Scientist: The target is a GntR family transcriptional regulator from Erysipelotrichaceae.

Target sequence: MKILISNYSSLPIYEQIREQIKEAILKGEIEPGSMLPSIRVLASQCKVGVITVKRAYEELEKEGLIFNRQGKGCFVKEINQEEVIKLYEQQLKEQIKELCRFCKEHAISETRMLALIEECKEEE

Starting binder: GEEYDEEEYYDDEFLDSMNIADFAQFMANALHDAESEDNPGQRRFIYRVYPRIRRRWRRRLAARQ

Colleague: The structures and binding changes we discuss all come from a computational model judging predicted interfaces, and none is measured.

Scientist: The first round is M18→Y. This binder loop methionine rests against the target's K47. What does a tyrosine do?

Colleague: It is predicted to be harmless, with no real gain, so the starting design remains the incumbent. Y18 touches target S44 as well as K47, and a few contacts form elsewhere, but binder Q25 loses its hydrogen bond to target N7. The changes may cancel out.

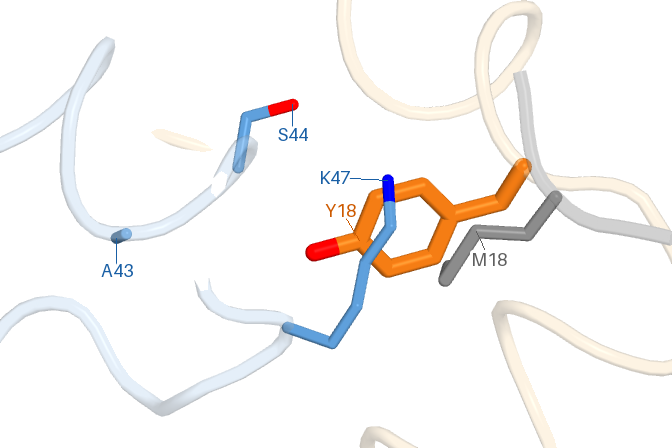
M18→Y near target A43, S44 and K47, with the old side chain in gray, the new one in orange and target residues in blue. Each close-up shows one of several predicted models, with close polar atoms joined by dashes; the text goes by what most predictions agree on, which may be fewer bonds.

Scientist: What about S36→T? The serine, in the binder's second helix, sits against target P12.

Colleague: That mutation is predicted to be helpful, and it enters the incumbent. T36 keeps the same partner. Its extra methyl group probably fits more snugly against the nonpolar proline ring.

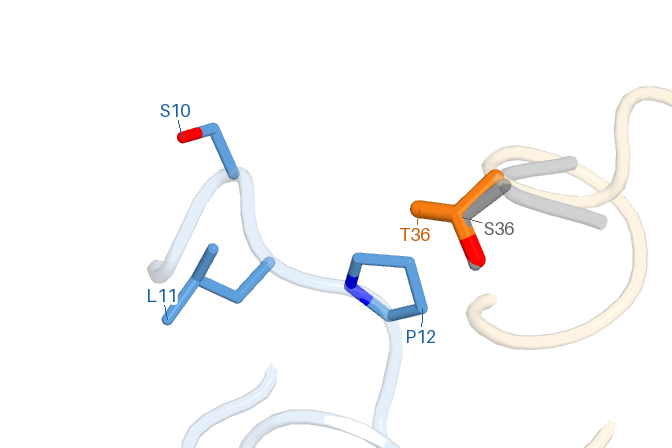
S36→T beside target S10, L11 and P12.

Scientist: In the same helix, Q25 hydrogen-bonds to target N7 and leans on K47. How does Q25→D fare?

Colleague: The prediction is a harmless swap, and the incumbent keeps its glutamine. The shorter aspartate still touches K47 but no longer bonds to N7. Either that bond is worth little, or a negative charge near the lysine makes up for it.

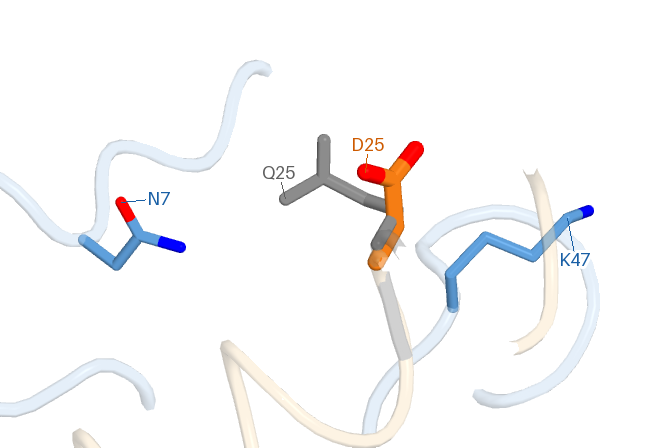
Q25→D with target N7 and K47.

Scientist: And Y4→H? That tyrosine, in the binder's opening loop, lies against target I51.

Colleague: Predicted binding is essentially unchanged, so it is harmless but not adopted. H4 makes no lasting contact with the target, which suggests the tyrosine's hold on I51 contributes little.

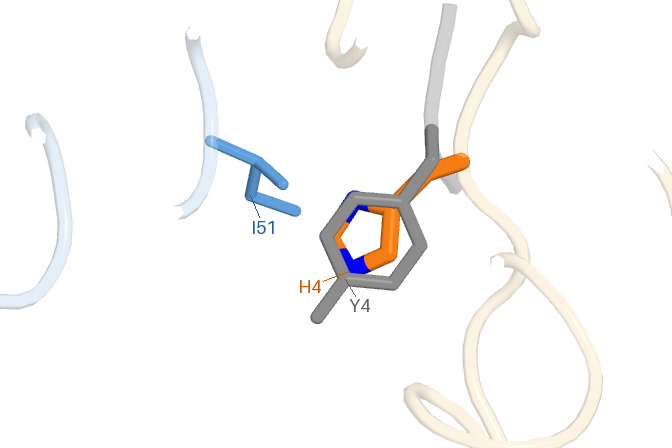
Y4→H near target I51.

Scientist: F26, in the second helix, nestles against target K47 and V48. What happens with F26→S?

Colleague: It is predicted to be very harmful, and the model can no longer place the binder reliably. A small, polar serine probably cannot replace the ring's cover over the valine and the lysine's hydrocarbon stem.

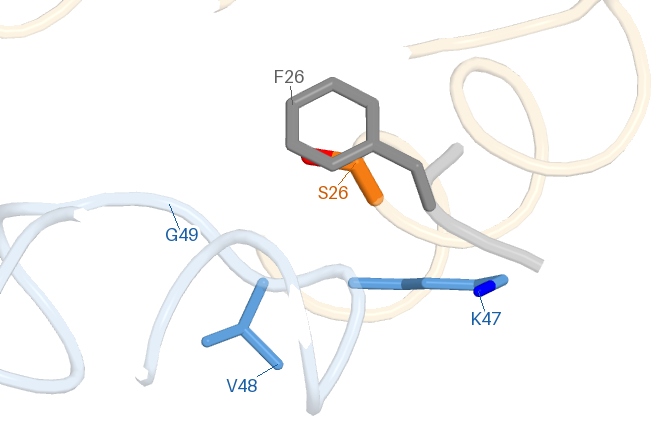
F26→S alongside target K47, V48 and G49.

Scientist: A turn further along, N29 hydrogen-bonds to target N7 and the backbone of C46 and K47, and touches I13 and V48. What of N29→Q?

Colleague: Strongly harmful, by the prediction, with no trustworthy arrangement of the complex. Glutamine offers the same amide one carbon farther out. I infer that this site needs the amide at asparagine's exact reach.

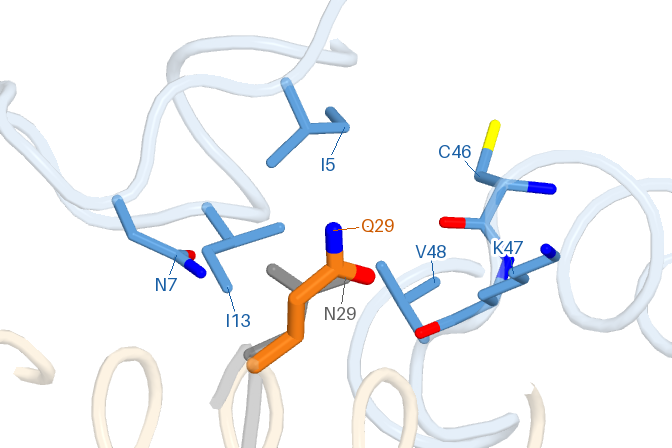
N29→Q among target N7, I13, C46, K47 and V48.

Scientist: In the binder's first helix, F14 contacts target S44. How about F14→M?

Colleague: This one is predicted to be very helpful, and it joins T36 in the incumbent. M14 lies against both A43 and S44 on the target. Binder M18 picks up contact with K47, while binder D33 loses touch with I13. A flexible methionine may follow the surface of these small helical residues better than a rigid ring does.

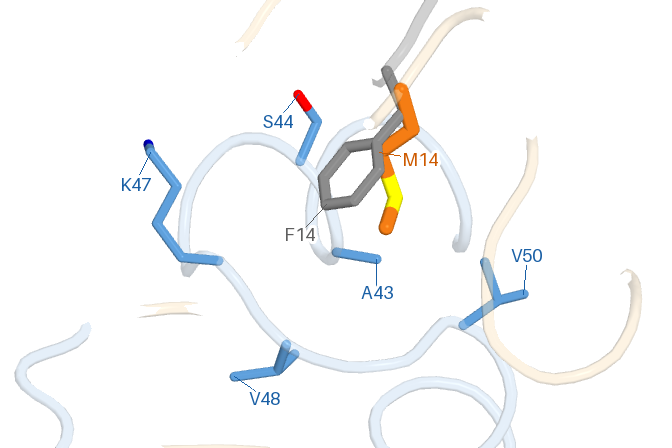
F14→M near target A43, S44, K47, V48 and V50.

Scientist: Now M18→Y on this incumbent, where the methionine again rests on target K47. What comes of it?

Colleague: Here it is predicted to be helpful, and Y18 is carried forward. The tyrosine stays against K47 and hydrogen-bonds to the backbone of target S44, though binder F26 loses a contact with G49. That bond was absent in the first round. Perhaps replacing the nearby F14 lets the ring settle differently, but T36 has also arrived since then. A mutation's predicted value can depend on the rest of the sequence.

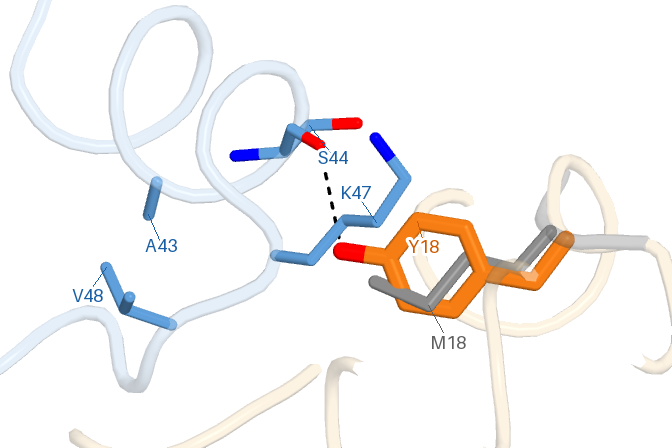
M18→Y with target A43, S44, K47 and V48.

Scientist: A28, in the second helix, only grazes target N7. What does A28→V give?

Colleague: A very harmful result is predicted, so alanine stays. V28 does make fuller contact with N7, but the binder's opening loop loses its backbone hydrogen bonds from E8 to target I51 and from Y9 to V50. Valine's branched side chain suits helices poorly and may also crowd N7, nudging the binder out of register.

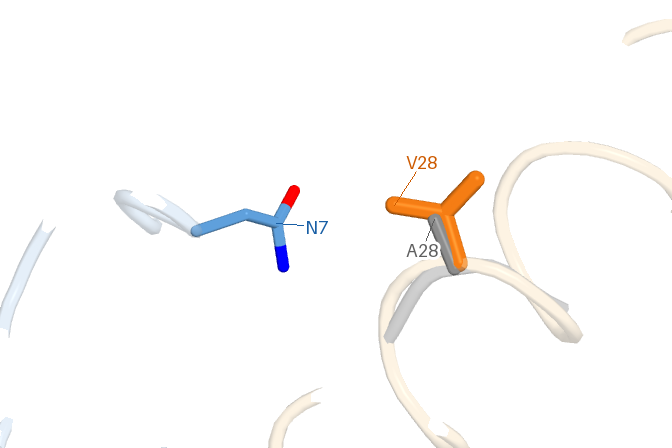
A28→V next to target N7.

Scientist: A30, in that helix too, has no regular partner on the target. And A30→T?

Colleague: It is predicted to be harmful and is dropped. T30 has no regular partner either, so the contacts don't explain it. Threonine may disturb the helix or the binder's own packing.

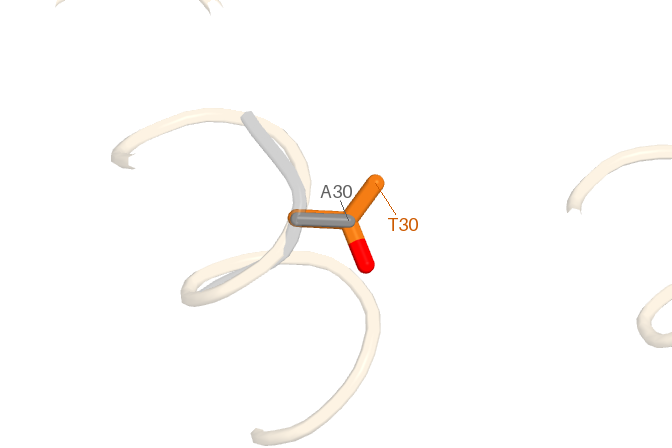
A30→T, with no target residue close enough to be drawn.

Scientist: In the opening loop, the backbone of E8 hydrogen-bonds to that of target I51. How does E8→K do?

Colleague: The model predicts a harmful effect, and E8 remains. K8 bonds through its backbone to both V50 and I51, but binder Y9 loses its own bond to V50 and its contact with G49. Reversing the charge may reposition the loop, since this part of the target carries positive residues such as R40 and K54.

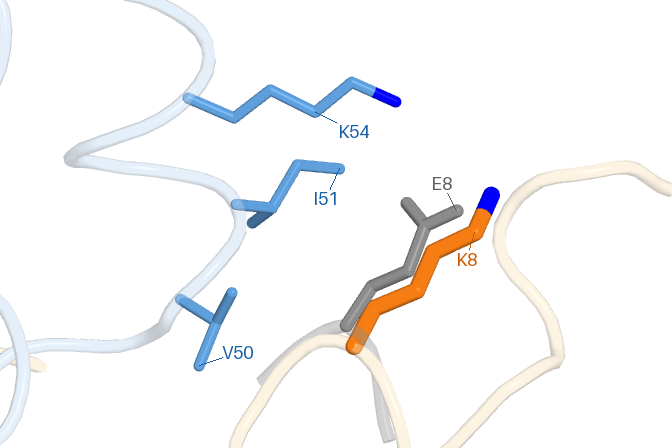
E8→K near target V50, I51 and K54.

Scientist: D11, in the same loop, forms a salt bridge with target R40. What about D11→Y?

Colleague: That is predicted to be highly harmful. Y11 lies against target G49 and V50 and bonds to the V50 backbone, but the salt bridge is gone, as are the backbone bonds of binder E8 and Y9. The tyrosine seems to give up a charged anchor while intruding where Y9 sat.

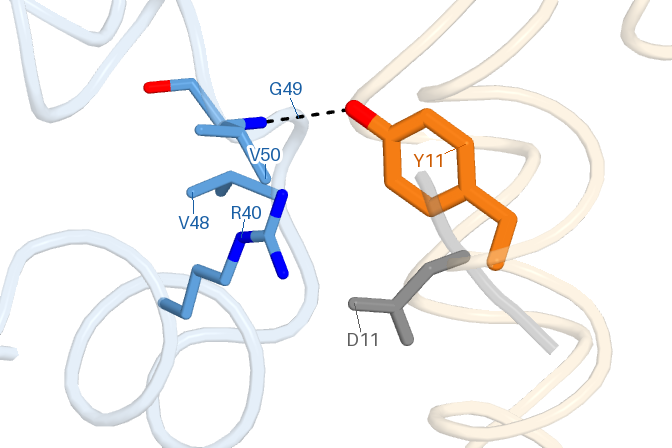
D11→Y with target R40, V48, G49 and V50.

Scientist: Back at F26, with its ring against target K47 and V48, what does F26→W do?

Colleague: The prediction is again very harmful. W26 touches the same residues, so the contacts alone give no explanation. Taken with serine, it suggests that size and shape matter here, and that being aromatic is not enough.

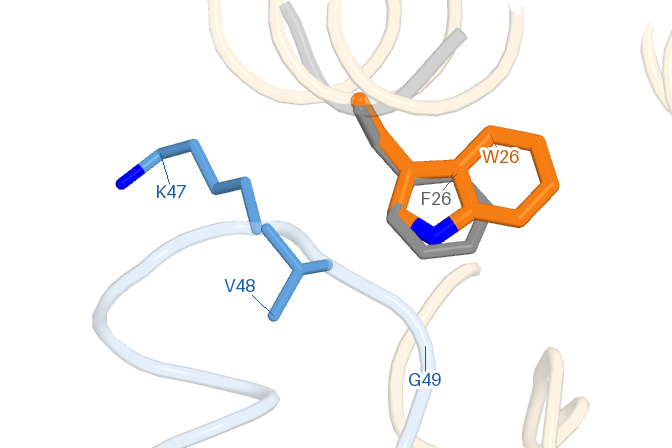
F26→W beside target K47, V48 and G49.

Scientist: And N29→Y, replacing the asparagine that bonds to target N7 and the C46 and K47 backbone?

Colleague: Tyrosine is predicted to be severely harmful, leaving the binder without a dependable placement. Like glutamine, it is probably too large for the space and cannot reproduce asparagine's hydrogen bonds.

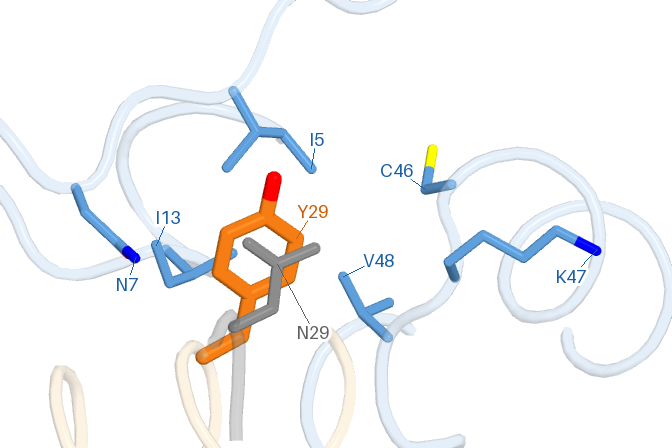
N29→Y among target N7, I13, C46, K47 and V48.

Scientist: How about F26→D, which puts an acid where the ring meets target K47 and V48?

Colleague: It too is predicted to be very harmful, and no convincing binding mode emerges. Any attraction to the lysine apparently cannot repay the lost nonpolar cover. Serine, tryptophan and aspartate together point to a site that suits a hydrophobic group of phenylalanine's size.

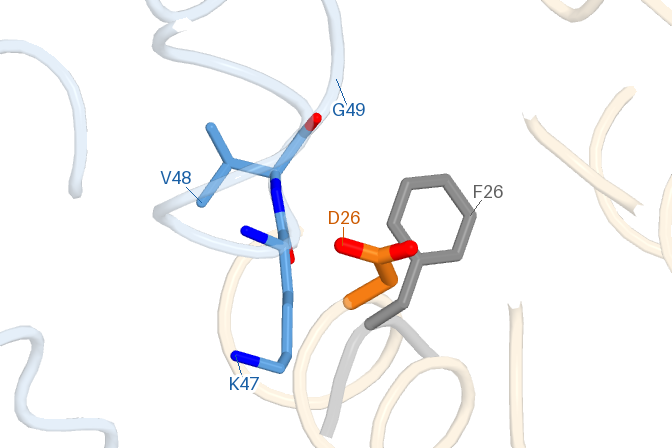
F26→D, laid onto the earlier design's pose, with target K47, V48 and G49.

Scientist: H32, in the second helix, hydrogen-bonds to the backbone of target N7 and L11 and sits against N7 and I13. What follows from H32→N?

Colleague: A strongly harmful change is predicted, so histidine stays. N32 bonds to N7 and touches I13, but the link to L11 disappears and the binder shifts. The backbones of binder E8 and Y9 now bond to target R40 instead of I51 and V50. Histidine's ring probably spans the target loop in a way the smaller amide cannot.

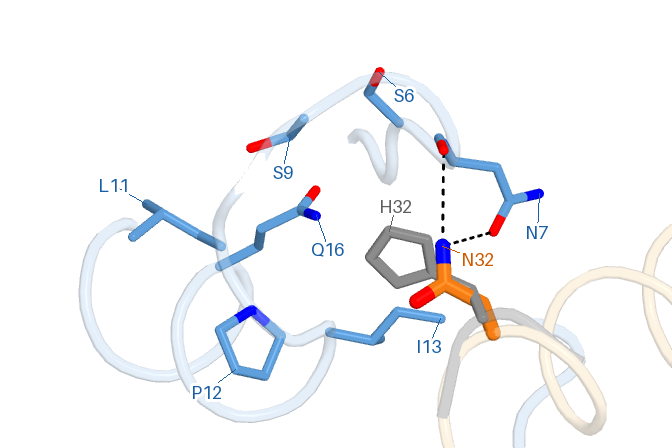
H32→N near target N7, L11, P12 and I13.

Scientist: In the opening loop, Y9 lies against target G49 and I51 and pairs its backbone with V50. What of Y9→Q?

Colleague: It is predicted to be very harmful. Q9 touches I51 and bonds to its backbone, and binder Y10 takes over contact with G49, but the backbone bonds to V50 and from binder E8 to I51 are lost. The aromatic ring likely holds the loop where those bonds can form.

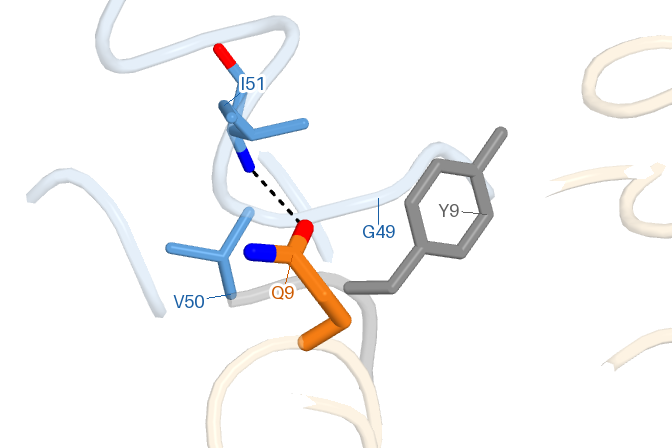
Y9→Q with target G49, V50 and I51.

Scientist: Which design comes out best overall?

Colleague: The incumbent carrying F14→M + M18→Y + S36→T. It is predicted to bind far better than the start, and its interface is modelled with confidence.

Its sequence is: GEEYDEEEYYDDEMLDSYNIADFAQFMANALHDAETEDNPGQRRFIYRVYPRIRRRWRRRLAARQ

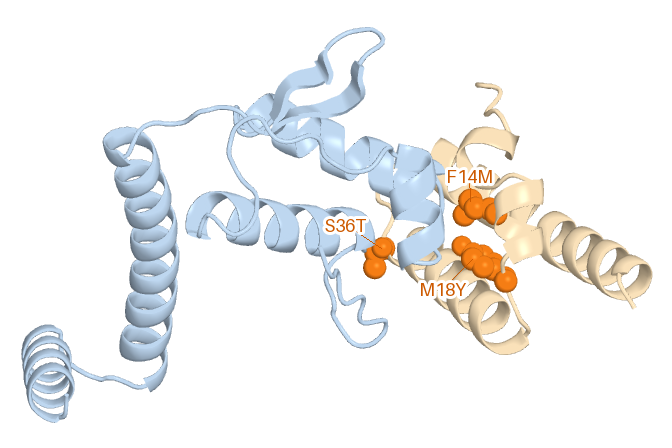
The final complex, with the target in pale blue, the binder in pale orange and the side chains that differ from the start as orange spheres.

Scientist: So what does this target want from a binder?

Colleague: The predictions favor a second helix with closely fitted side chains: phenylalanine at 26 against target K47 and V48, asparagine at 29 bonding to N7 and the C46 and K47 backbone, and histidine at 32 bridging N7 and L11. Binder D22, D33 and E37 add polar links to target K47, T52 and R55, though they were not varied.

In the opening loop, they favor an aromatic ring at 9 and acids at 8 and 11, preserving the backbone pairing with target V50 and I51 and the salt bridge to R40. The predicted gains lie around that core: a flexible methionine at 14 over target A43 and S44, a tyrosine at 18 once the other favored mutations are present, and threonine at 36 against P12. Binder positions 4 and 25 tolerate the swaps tried.

The predictions argue against resizing binder residues 26, 29 or 32, replacing the alanines at 28 and 30 with branched side chains, or adding a contact at the cost of the loop's backbone pairing.